The starting design was a 68-residue minibinder with two helices lying against its target, a coenzyme F420:L-glutamate ligase-like domain-containing protein from Bdellovibrionales (possibly just one domain of it).

Target sequence: MLSSKPIKTKIFEKAMNLNNFIDQSLGDEKLEGKILAVTSKVVSLAEKRLVSKEMISKDDLVVQESDHYLGKIAYDCHLTVKEGLLIASAGIDESNSQDEHFILFPQNPFQSARNIYEYLKEKRGLTNFGVILTDSHTTALRRGVVGAALAYYGFSGVKNKVGSKDLFGRELQMTSMNLADSIATAATVVMGEGDECQPLAIIEYPVEFSVLDSNDELKIPLEQDLYEPILRAGLKK

Starting binder: MKLTKERAEIAISVAYDDYEFQKDNLLDRFEDSEDNSSYTEEFFEKDLKDIYKKFERKLDVILENVEQ

A model of the two together, with the target as the first chain:
């Protein structure tokens, strides 16, 4: 059984302390055995990941913020890789109505997720608990945005890894499930697209709760990616 | 993606300001142990190293793209 419950909050303002904002917004909500989803935009604001539009052009900023730059496309949009995601414009948000600042991804999304996890786990005396930072992105040839996990902590993001692959890809009978992105999608569906003041959601779904060193379990090398021919062509530019 | 020297100087300034700001925020968070008693010296050092490493990467990208 999966449940996804949005949490209505005050508008987050960059002067606020993120951990206090989250704890106060949650109130008496029970977190034991559950996953807290937090929109990455709130984390970015709390980290003051702001760059003045008067200081630098979007084109220049996107290049330096990208892990890999794949090319410019129509409508002033750039295809990039950042934080293991294939995304537009290195995840830079410029939809601010005043157009004064670009908003960048959190500095280190994995550590941001870990910091939230450690704070709430201690403050609320939790044993089994997880945190996921969500972002929205488009997918090729599909209309609209869907959720993705920018980072997560406290649970395994990949399900059905039974019989670890050997060096030559001896695969089990089933494909590994991308649990992190699946949960992030379920969270973003109920949280909405930003004007609902629901930057948090509580997800209940059976997961393996555990500490992590990184989110590398979710990442694959280019040569194993189904999209390798397309990605390789963009990287050669 | 060739940059003029002027645009490169601006980009470096932006990257450096971000680096200094993130470093200062991290120091403030570490000194405020009451809000995150589990925020250990180990976590702080790892976060600090990451901030510096990402700044270095941005510098490398900028400098590799400056007009000769």
């Amino acid at each position: 059984m999966l449940s996804s419950k949005p949490i209505k909050t005050k508008i987050f303002e960059k002067a606020m302390n993120l951990n206090n904002f989250i704890d106060q917004s949650l109130g008496d909500e029970k977190l034991e055995g559950k996953i807290l989803a937090v929109t990455s935009k709130v984390v970015s604001l709390a980290e003051k990941r702001l760059v003045s539009k008067e200081m630098i052009s979007k084109d220049d900023l996107v290049v330096q913020e990208s892990d890999h730059y794949l090319g410019k496309i129509a409508y002033d949009c750039h295809l990039t890789v950042k934080e293991g995601l294939l995304i537009a414009s290195a995840g830079i948000d410029e939809s601010n109505s005043q157009d004064e600042h670009f908003i960048l991804f959190p500095q280190n999304p994995f550590q941001s997720a870990r910091n939230i996890y450690e704070y709430l786990k201690e403050k609320r005396g939790l044993t089994n608990f997880g945190v996921i930072l969500t972002d929205s992105h488009t997918t090729a040839l599909r209309r609209g945005v869907v959720g993705a996990a920018l980072a997560y902590y406290g649970f395994s993001g990949v399900k059905n890894k039974v019989g670890s692959k050997d060096l030559f890809g001896r695969e089990l009978q089933m494909t590994s499930m991308n649990l992190a992105d699946s949960i992030a999608t379920a969270a973003t569906v109920v949280m909405g697209e930003g004007d609902e003041c629901q930057p948090l959601a509580i997800i209940e779904y059976p997961v393996e709760f555990s500490v992590l060193d990184s989110n590398d379990e979710l990442k694959i090398p280019l040569e194993q990616d189904l999209y390798e021919p397309i990605l390789r062509a963009g990287l050669k530019k | 993606m060739k940059l003029t020297k002027e645009r490169a100087e601006i980009a470096i300034s932006v990257a450096y300001d971000d680096y200094e700001f993130q470093k200062d925020n991290l120091l403030d968070r570490f000194e405020d142990s009451e809000d995150n008693s589990s925020y250990t010296e180990e976590f702080f050092e790892k976060d600090l190293k990451d901030i510096y490493k990402k700044f270095e990467r941005k510098l490398d990208v900028i400098l590799e793209n400056v007009e000769q």

On the binder's first helix, V14 rested against target V51, M55 and I56, while R7 and D18 formed salt bridges with target D60 and R49. The second helix ran from target R114 past Q107 to V63 and Q64. All structures and binding effects here were computed, and none was tested experimentally.

## Mutant 1: positions 57 and 62

Within the binder, swapping R to E at position 57 and I to V at 62 decreased predicted affinity. Both sat on the second helix, where R57 had hydrogen-bonded to the backbone of target D67 and I62 had leaned on target Q64. The mutant had no reliable pose, but placing a glutamate beside an aspartate may have caused repulsion.

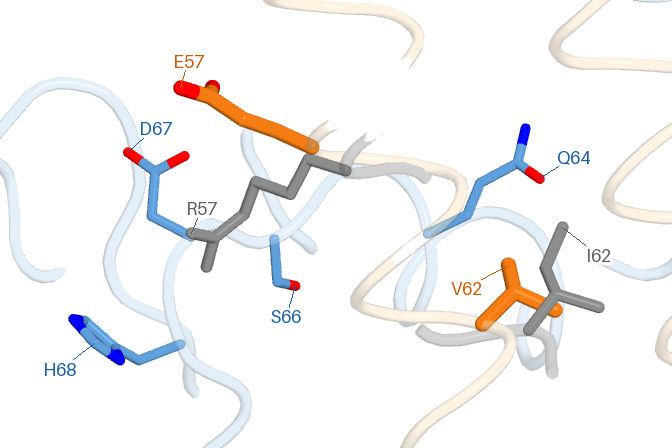
R to E at 57 and I to V at 62 near target Q64, S66, D67 and H68, with old side chains gray, new ones orange and target residues blue. Throughout, dashed lines are the polar contacts of just the one model drawn; the text counts only contacts that most of the models share.

## Mutant 2: positions 7 and 62

Once R to M at position 7 and I to R at 62 were introduced, the design became a much weaker binder in the model. Its placement was uncertain. Methionine could not replace the salt bridge to target D60, and arginine may have been too long for the spot beside target Q64.

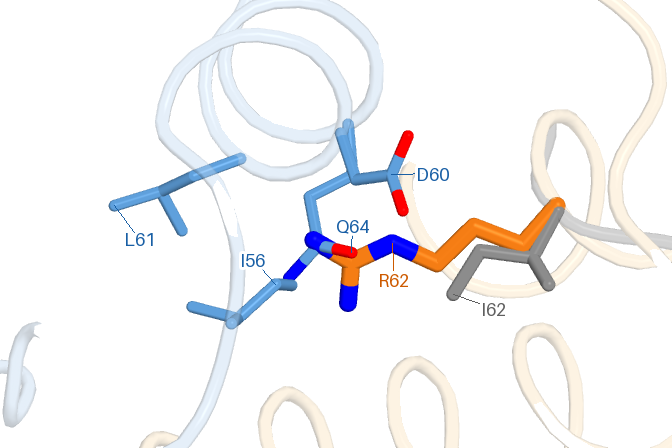
I to R at 62, overlaid on the earlier pose, near target I56, D60, L61 and Q64.

## Mutant 3: positions 7, 23, 34 and 43

Here R to K at position 7, K to E at 23, E to D at 34 and F to L at 43 sharply lowered predicted binding. Binder positions 23 and 34 had made no stable contact, while F43 had lain against target R114. No dependable pose emerged. Lysine kept the charge at 7, but perhaps lacked arginine's reach toward target D60.

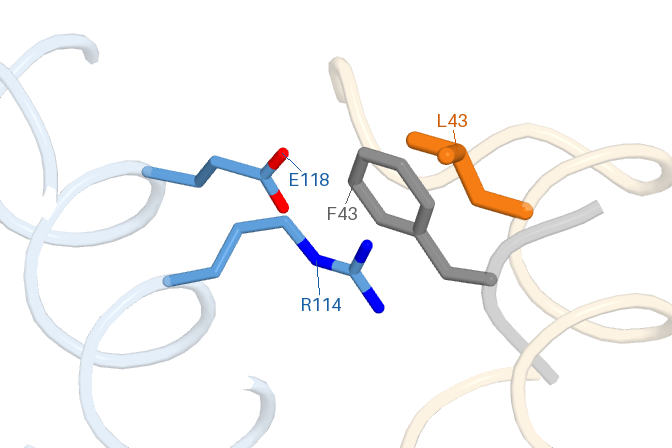
F to L at 43 near target R114 and E118.

## Mutant 4: positions 1, 15, 43 and 51

M to L at position 1, A to I at 15, F to Y at 43 and I to F at 51: a worse binder, by prediction. The original residues had met target V63, Q64 (only lightly), R114 and Q107, respectively. Added bulk may have crowded the interface, but without a settled pose the cause stayed unclear.

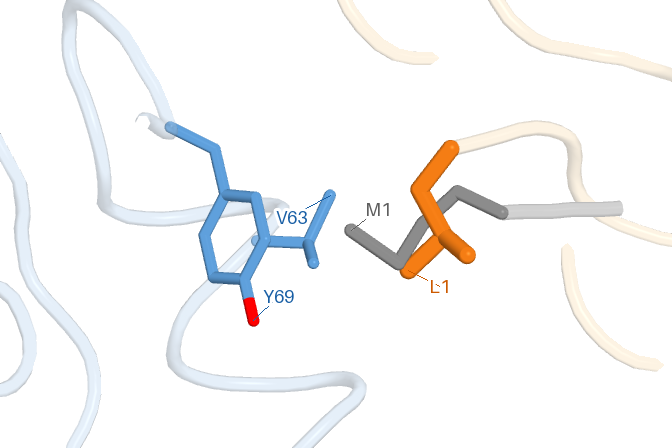
M to L at 1 near target V63 and Y69.

## Mutant 5: positions 3, 43, 47 and 54

Swapping L to I at position 3, F to D at 43, D to E at 47 and K to L at 54 decreased the binder's modeled affinity. Its docking was unresolved. Leucine's side chain could not reproduce K54's salt bridge to target E83 or its hydrogen bond to the target Q107 backbone, and aspartate offered less surface to target R114.

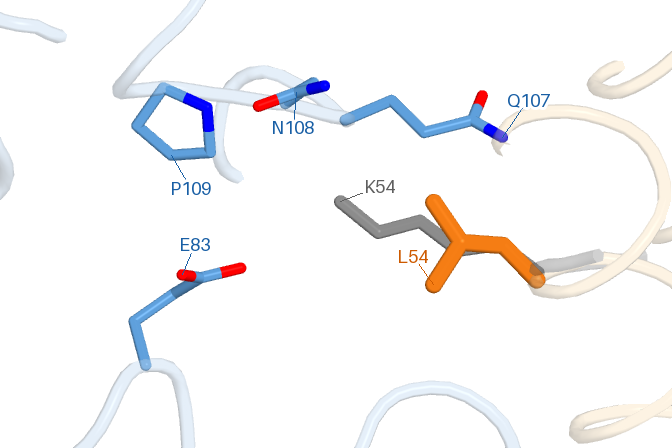
K to L at 54 near target E83, Q107, N108 and P109.

## Mutant 6: positions 11, 46, 50 and 57

With A to I at position 11, K to V at 46, D to V at 50 and R to A at 57, the design became a weaker predicted binder. No clear pose formed. The swaps removed side chains that had hydrogen-bonded to target N108 and D67, and isoleucine may have overfilled the space where A11 skimmed target I56 and Q64.

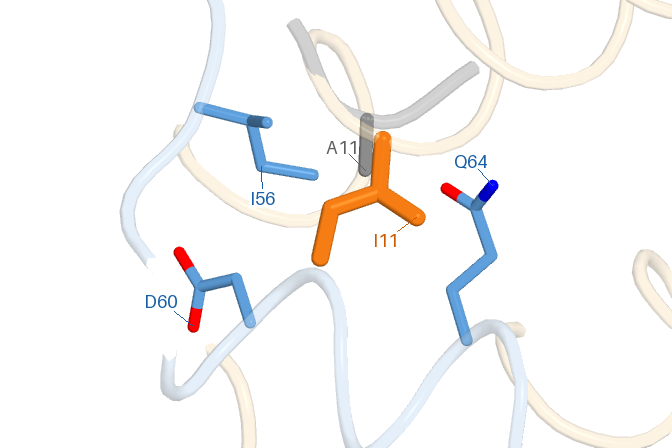
A to I at 11 near target I56, D60 and Q64.

## Mutant 7: positions 3 and 43

Here L to F at position 3 and F to L at 43 raised predicted binding. In the N-terminal loop, L3 had only grazed target D60, whereas F3 lay against both D60 and V63. L43 kept little contact with target R114, and binder Q22 and I51 also lost interactions. The new ring seemed the likelier contributor, though it was never tested alone. Both swaps were carried forward.

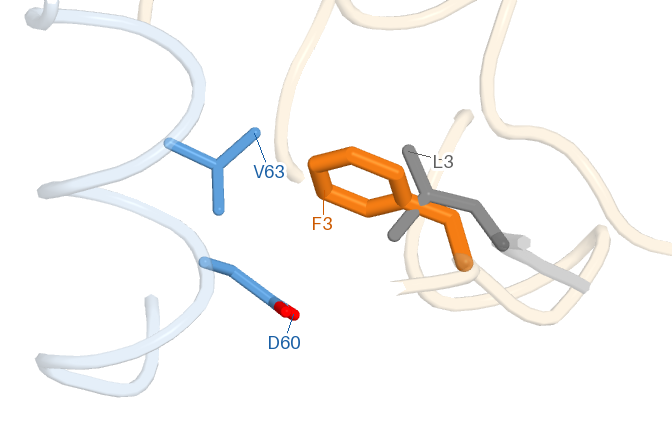
L to F at 3 near target D60 and V63.

## Mutant 8: positions 14, 21, 29 and 43

V to W at position 14, F to L at 21, R to S at 29 and L to Y at 43: a far worse binder in the model. The pose was unreliable. Tryptophan was probably too large for valine's hydrophobic seat on target V51, M55 and I56. The ring against target K48 and the arginine bonded to target N115 also disappeared.

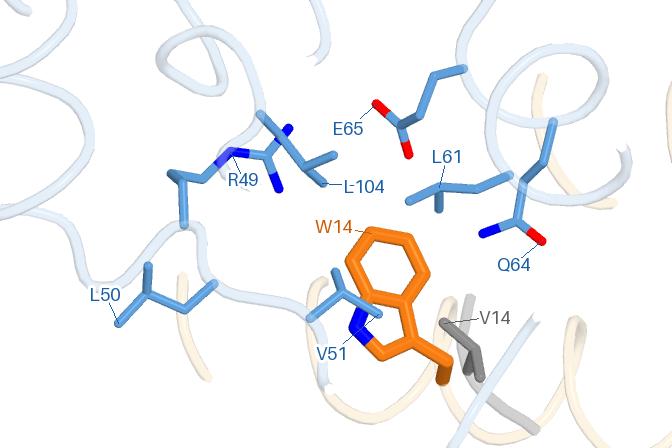
V to W at 14 near target R49, L50, V51, L61, Q64, E65 and L104.

## Mutant 9: positions 11, 14, 43 and 61

Within the binder, A to V at position 11, V to T at 14, L to A at 43 and V to I at 61 greatly decreased predicted affinity. This mutant could not be placed with certainty. Threonine matched valine's shape but brought a hydroxyl to the same greasy patch, while the extra bulk at 11 may have held the first helix away.

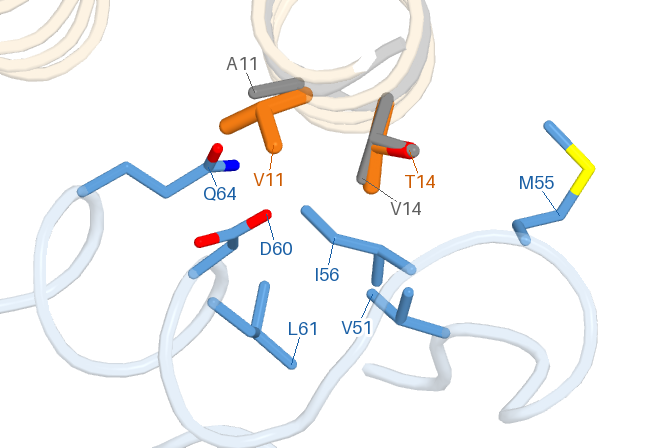
V to T at 14 and A to V at 11, overlaid on the earlier pose, near target V51, M55, I56, D60, L61 and Q64.

## Mutant 10: position 50

Once D to E at position 50 was introduced, the design was predicted to bind neither more tightly nor more weakly. In the best design so far, D50 only brushed target N108, and the longer glutamate did the same. The swap was not kept.

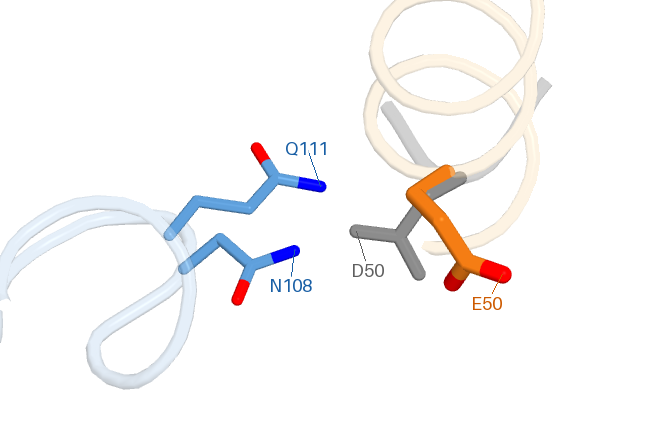
D to E at 50 near target N108 and Q111.

## Mutant 11: position 1

Here M to Y at position 1 raised modeled binding. Methionine had rested on target D59 and V63. Tyrosine kept those contacts, reached target Y69, and hydrogen-bonded to both the side chain and backbone of target D60. A ring bearing a hydroxyl apparently suited this partly greasy, partly acidic surface. Y1 joined the best design so far.

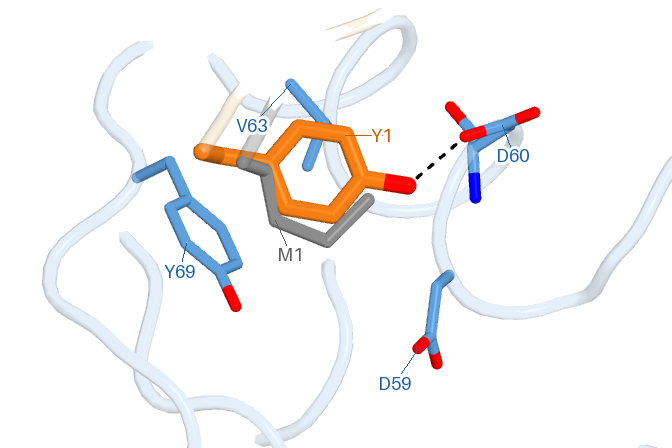
M to Y at 1 near target D59, D60, V63 and Y69.

## Mutant 12: positions 10 and 11

I to V at position 10 and A to D at 11: a much worse predicted binder. The old residues had lightly touched the target, I10 at M55 and A11 at I56 and Q64. No trustworthy pose remained, but every larger residue at 11 had now appeared in a losing mutant, suggesting little room there, especially for a charge.

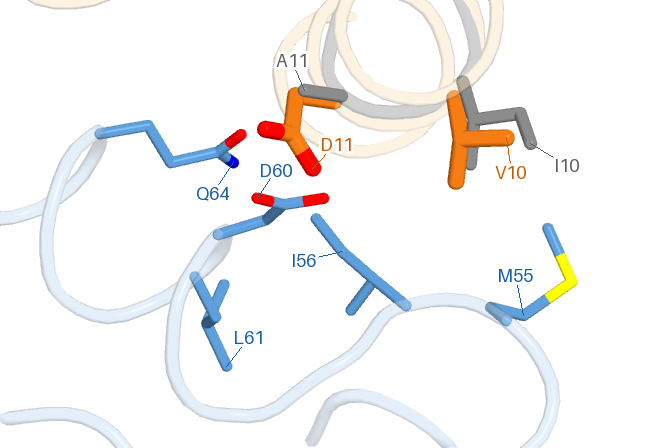
A to D at 11 and I to V at 10, overlaid on the earlier pose, near target M55, I56, D60, L61 and Q64.

## Mutant 13: positions 21, 54, 58 and 61

Swapping F to Y at position 21, K to Y at 54, K to N at 58 and V to N at 61 increased the binder's computed affinity. Y21 stayed against target K48. Y54 gave up lysine's bonds to target E83 and Q107, but hydrogen-bonded to target R49, E65 and K82 and lay against Q107.

N58 traded a salt bridge with target E65 for a hydrogen bond, removing a positive charge near target R49. Where V61 had simply touched target V63, N61 bonded to the backbone of V63, Q64 and S66. Neutral polar groups seemed to suit this patch of mixed charges, and the swaps were kept together.

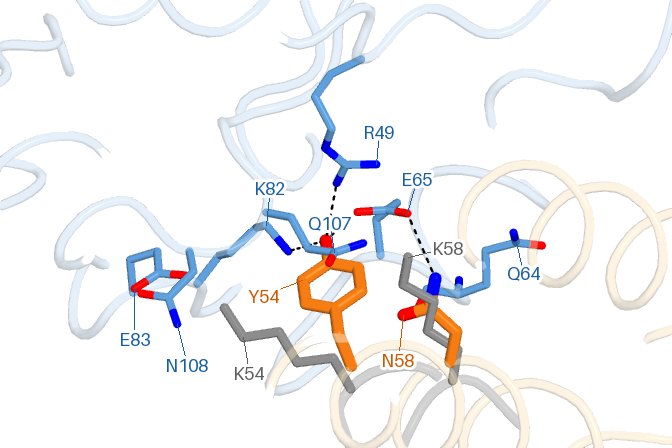
K to Y at 54 and K to N at 58 near target R49, Q64, E65, K82, E83, Q107 and N108.

## Mutant 14: positions 38, 43, 51 and 54

With S to N at position 38, L to I at 43, I to V at 51 and Y to G at 54, the design became a weaker binder in the model. N38 gained a hydrogen bond to target E118, I43 loosened from target R114, and V51 stayed marginal at target Q107. Glycine erased tyrosine's bonds to target R49, E65 and K82, probably the main cost.

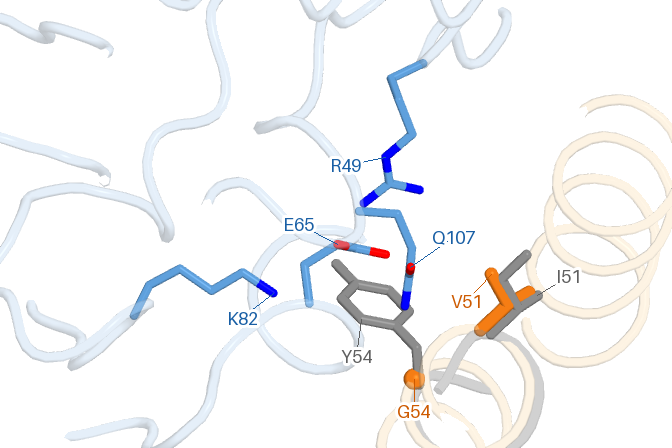
Y to G at 54 and I to V at 51 near target R49, E65, K82 and Q107.

## Mutant 15: positions 7, 15, 57 and 61

Here R to H at position 7, A to K at 15, R to P at 57 and N to I at 61 steeply lowered predicted binding. The pose was indeterminate. The swaps removed both arginines that paired with target D60 and D67, along with the asparagine that gripped the target backbone. Proline may also have kinked the second helix.

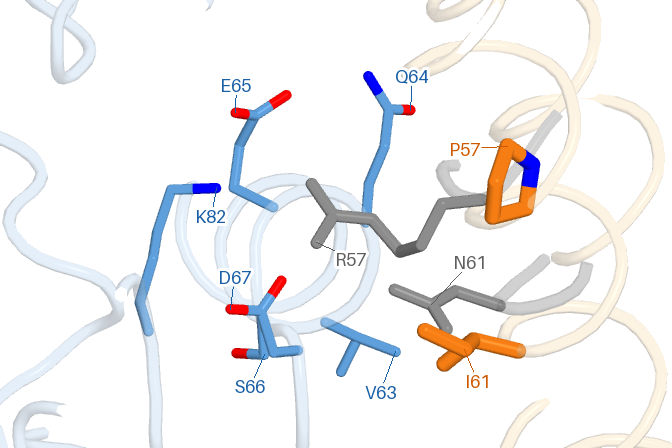
N to I at 61 and R to P at 57 near target V63, Q64, E65, S66, D67 and K82.

## Mutant 16: positions 25, 47, 51 and 62

N to L at position 25, D to N at 47, I to L at 51 and I to V at 62: a better binder, by prediction. L25 reached target E47 from a previously idle position, and L51 settled against target Q107, which isoleucine had only skimmed. N47 kept the hydrogen bond to target Q111 but lost the salt bridge to R114.

V62 still met target Q64, to which binder A11 gained a backbone hydrogen bond. Closer packing plausibly outweighed the lost charge pair, and all these swaps were carried forward.

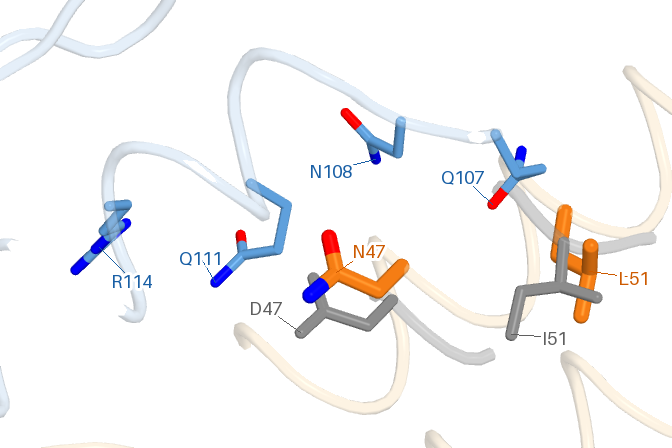
D to N at 47 and I to L at 51 near target Q107, N108, Q111 and R114.

## Mutant 17: position 18

Within the binder, the D to W swap at position 18 greatly decreased predicted affinity. Tryptophan lay against target R49 and Q107 but could not keep aspartate's salt bridge to R49. Binder Q22, L25 and R29 also lost packing, suggesting that the ring displaced the first helix. New hydrogen bonds from binder K46 and D50 did not compensate.

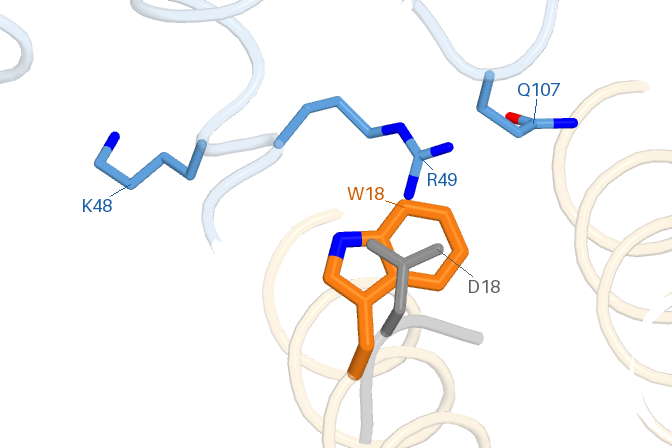
D to W at 18 near target K48, R49 and Q107.

## What this target wants

Mutant 16 was the best overall, with a confidently modeled interface and far stronger predicted binding than the start.

Final binder: YKFTKERAEIAISVAYDDYEYQKDLLLDRFEDSEDNSSYTEELFEKNLKDLYKYFERNLDNVLENVEQ

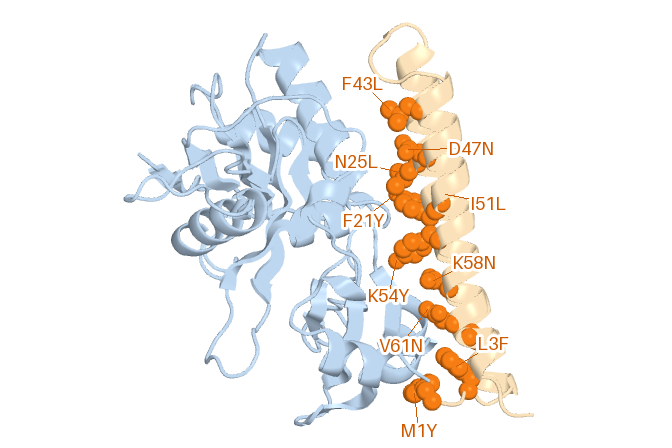
The final complex, with the target pale blue, the binder pale orange and side chains that differ from the start as orange spheres.

At the binder's N-terminus, the predictions favored aromatic residues near target D60 and V63: tyrosine at 1 and, less certainly, phenylalanine at 3. Along the first helix, they favored R7 and D18 opposite target D60 and R49, a small A11, and a compact hydrophobic V14 against target V51, M55 and I56.

On the second helix, they favored Y54, N58 and N61 hydrogen-bonding around target E65, with R57 beside target D67. Leucines at binder positions 25 and 51 added packing against target E47 and Q107. These preferences came from grouped swaps, so individual credit remained uncertain.

The predictions argued against replacing R7 or R57, enlarging A11, making position 14 bulky or polar, stripping the side chain from 54 and, most directly, trading the salt bridge at 18 for a large ring.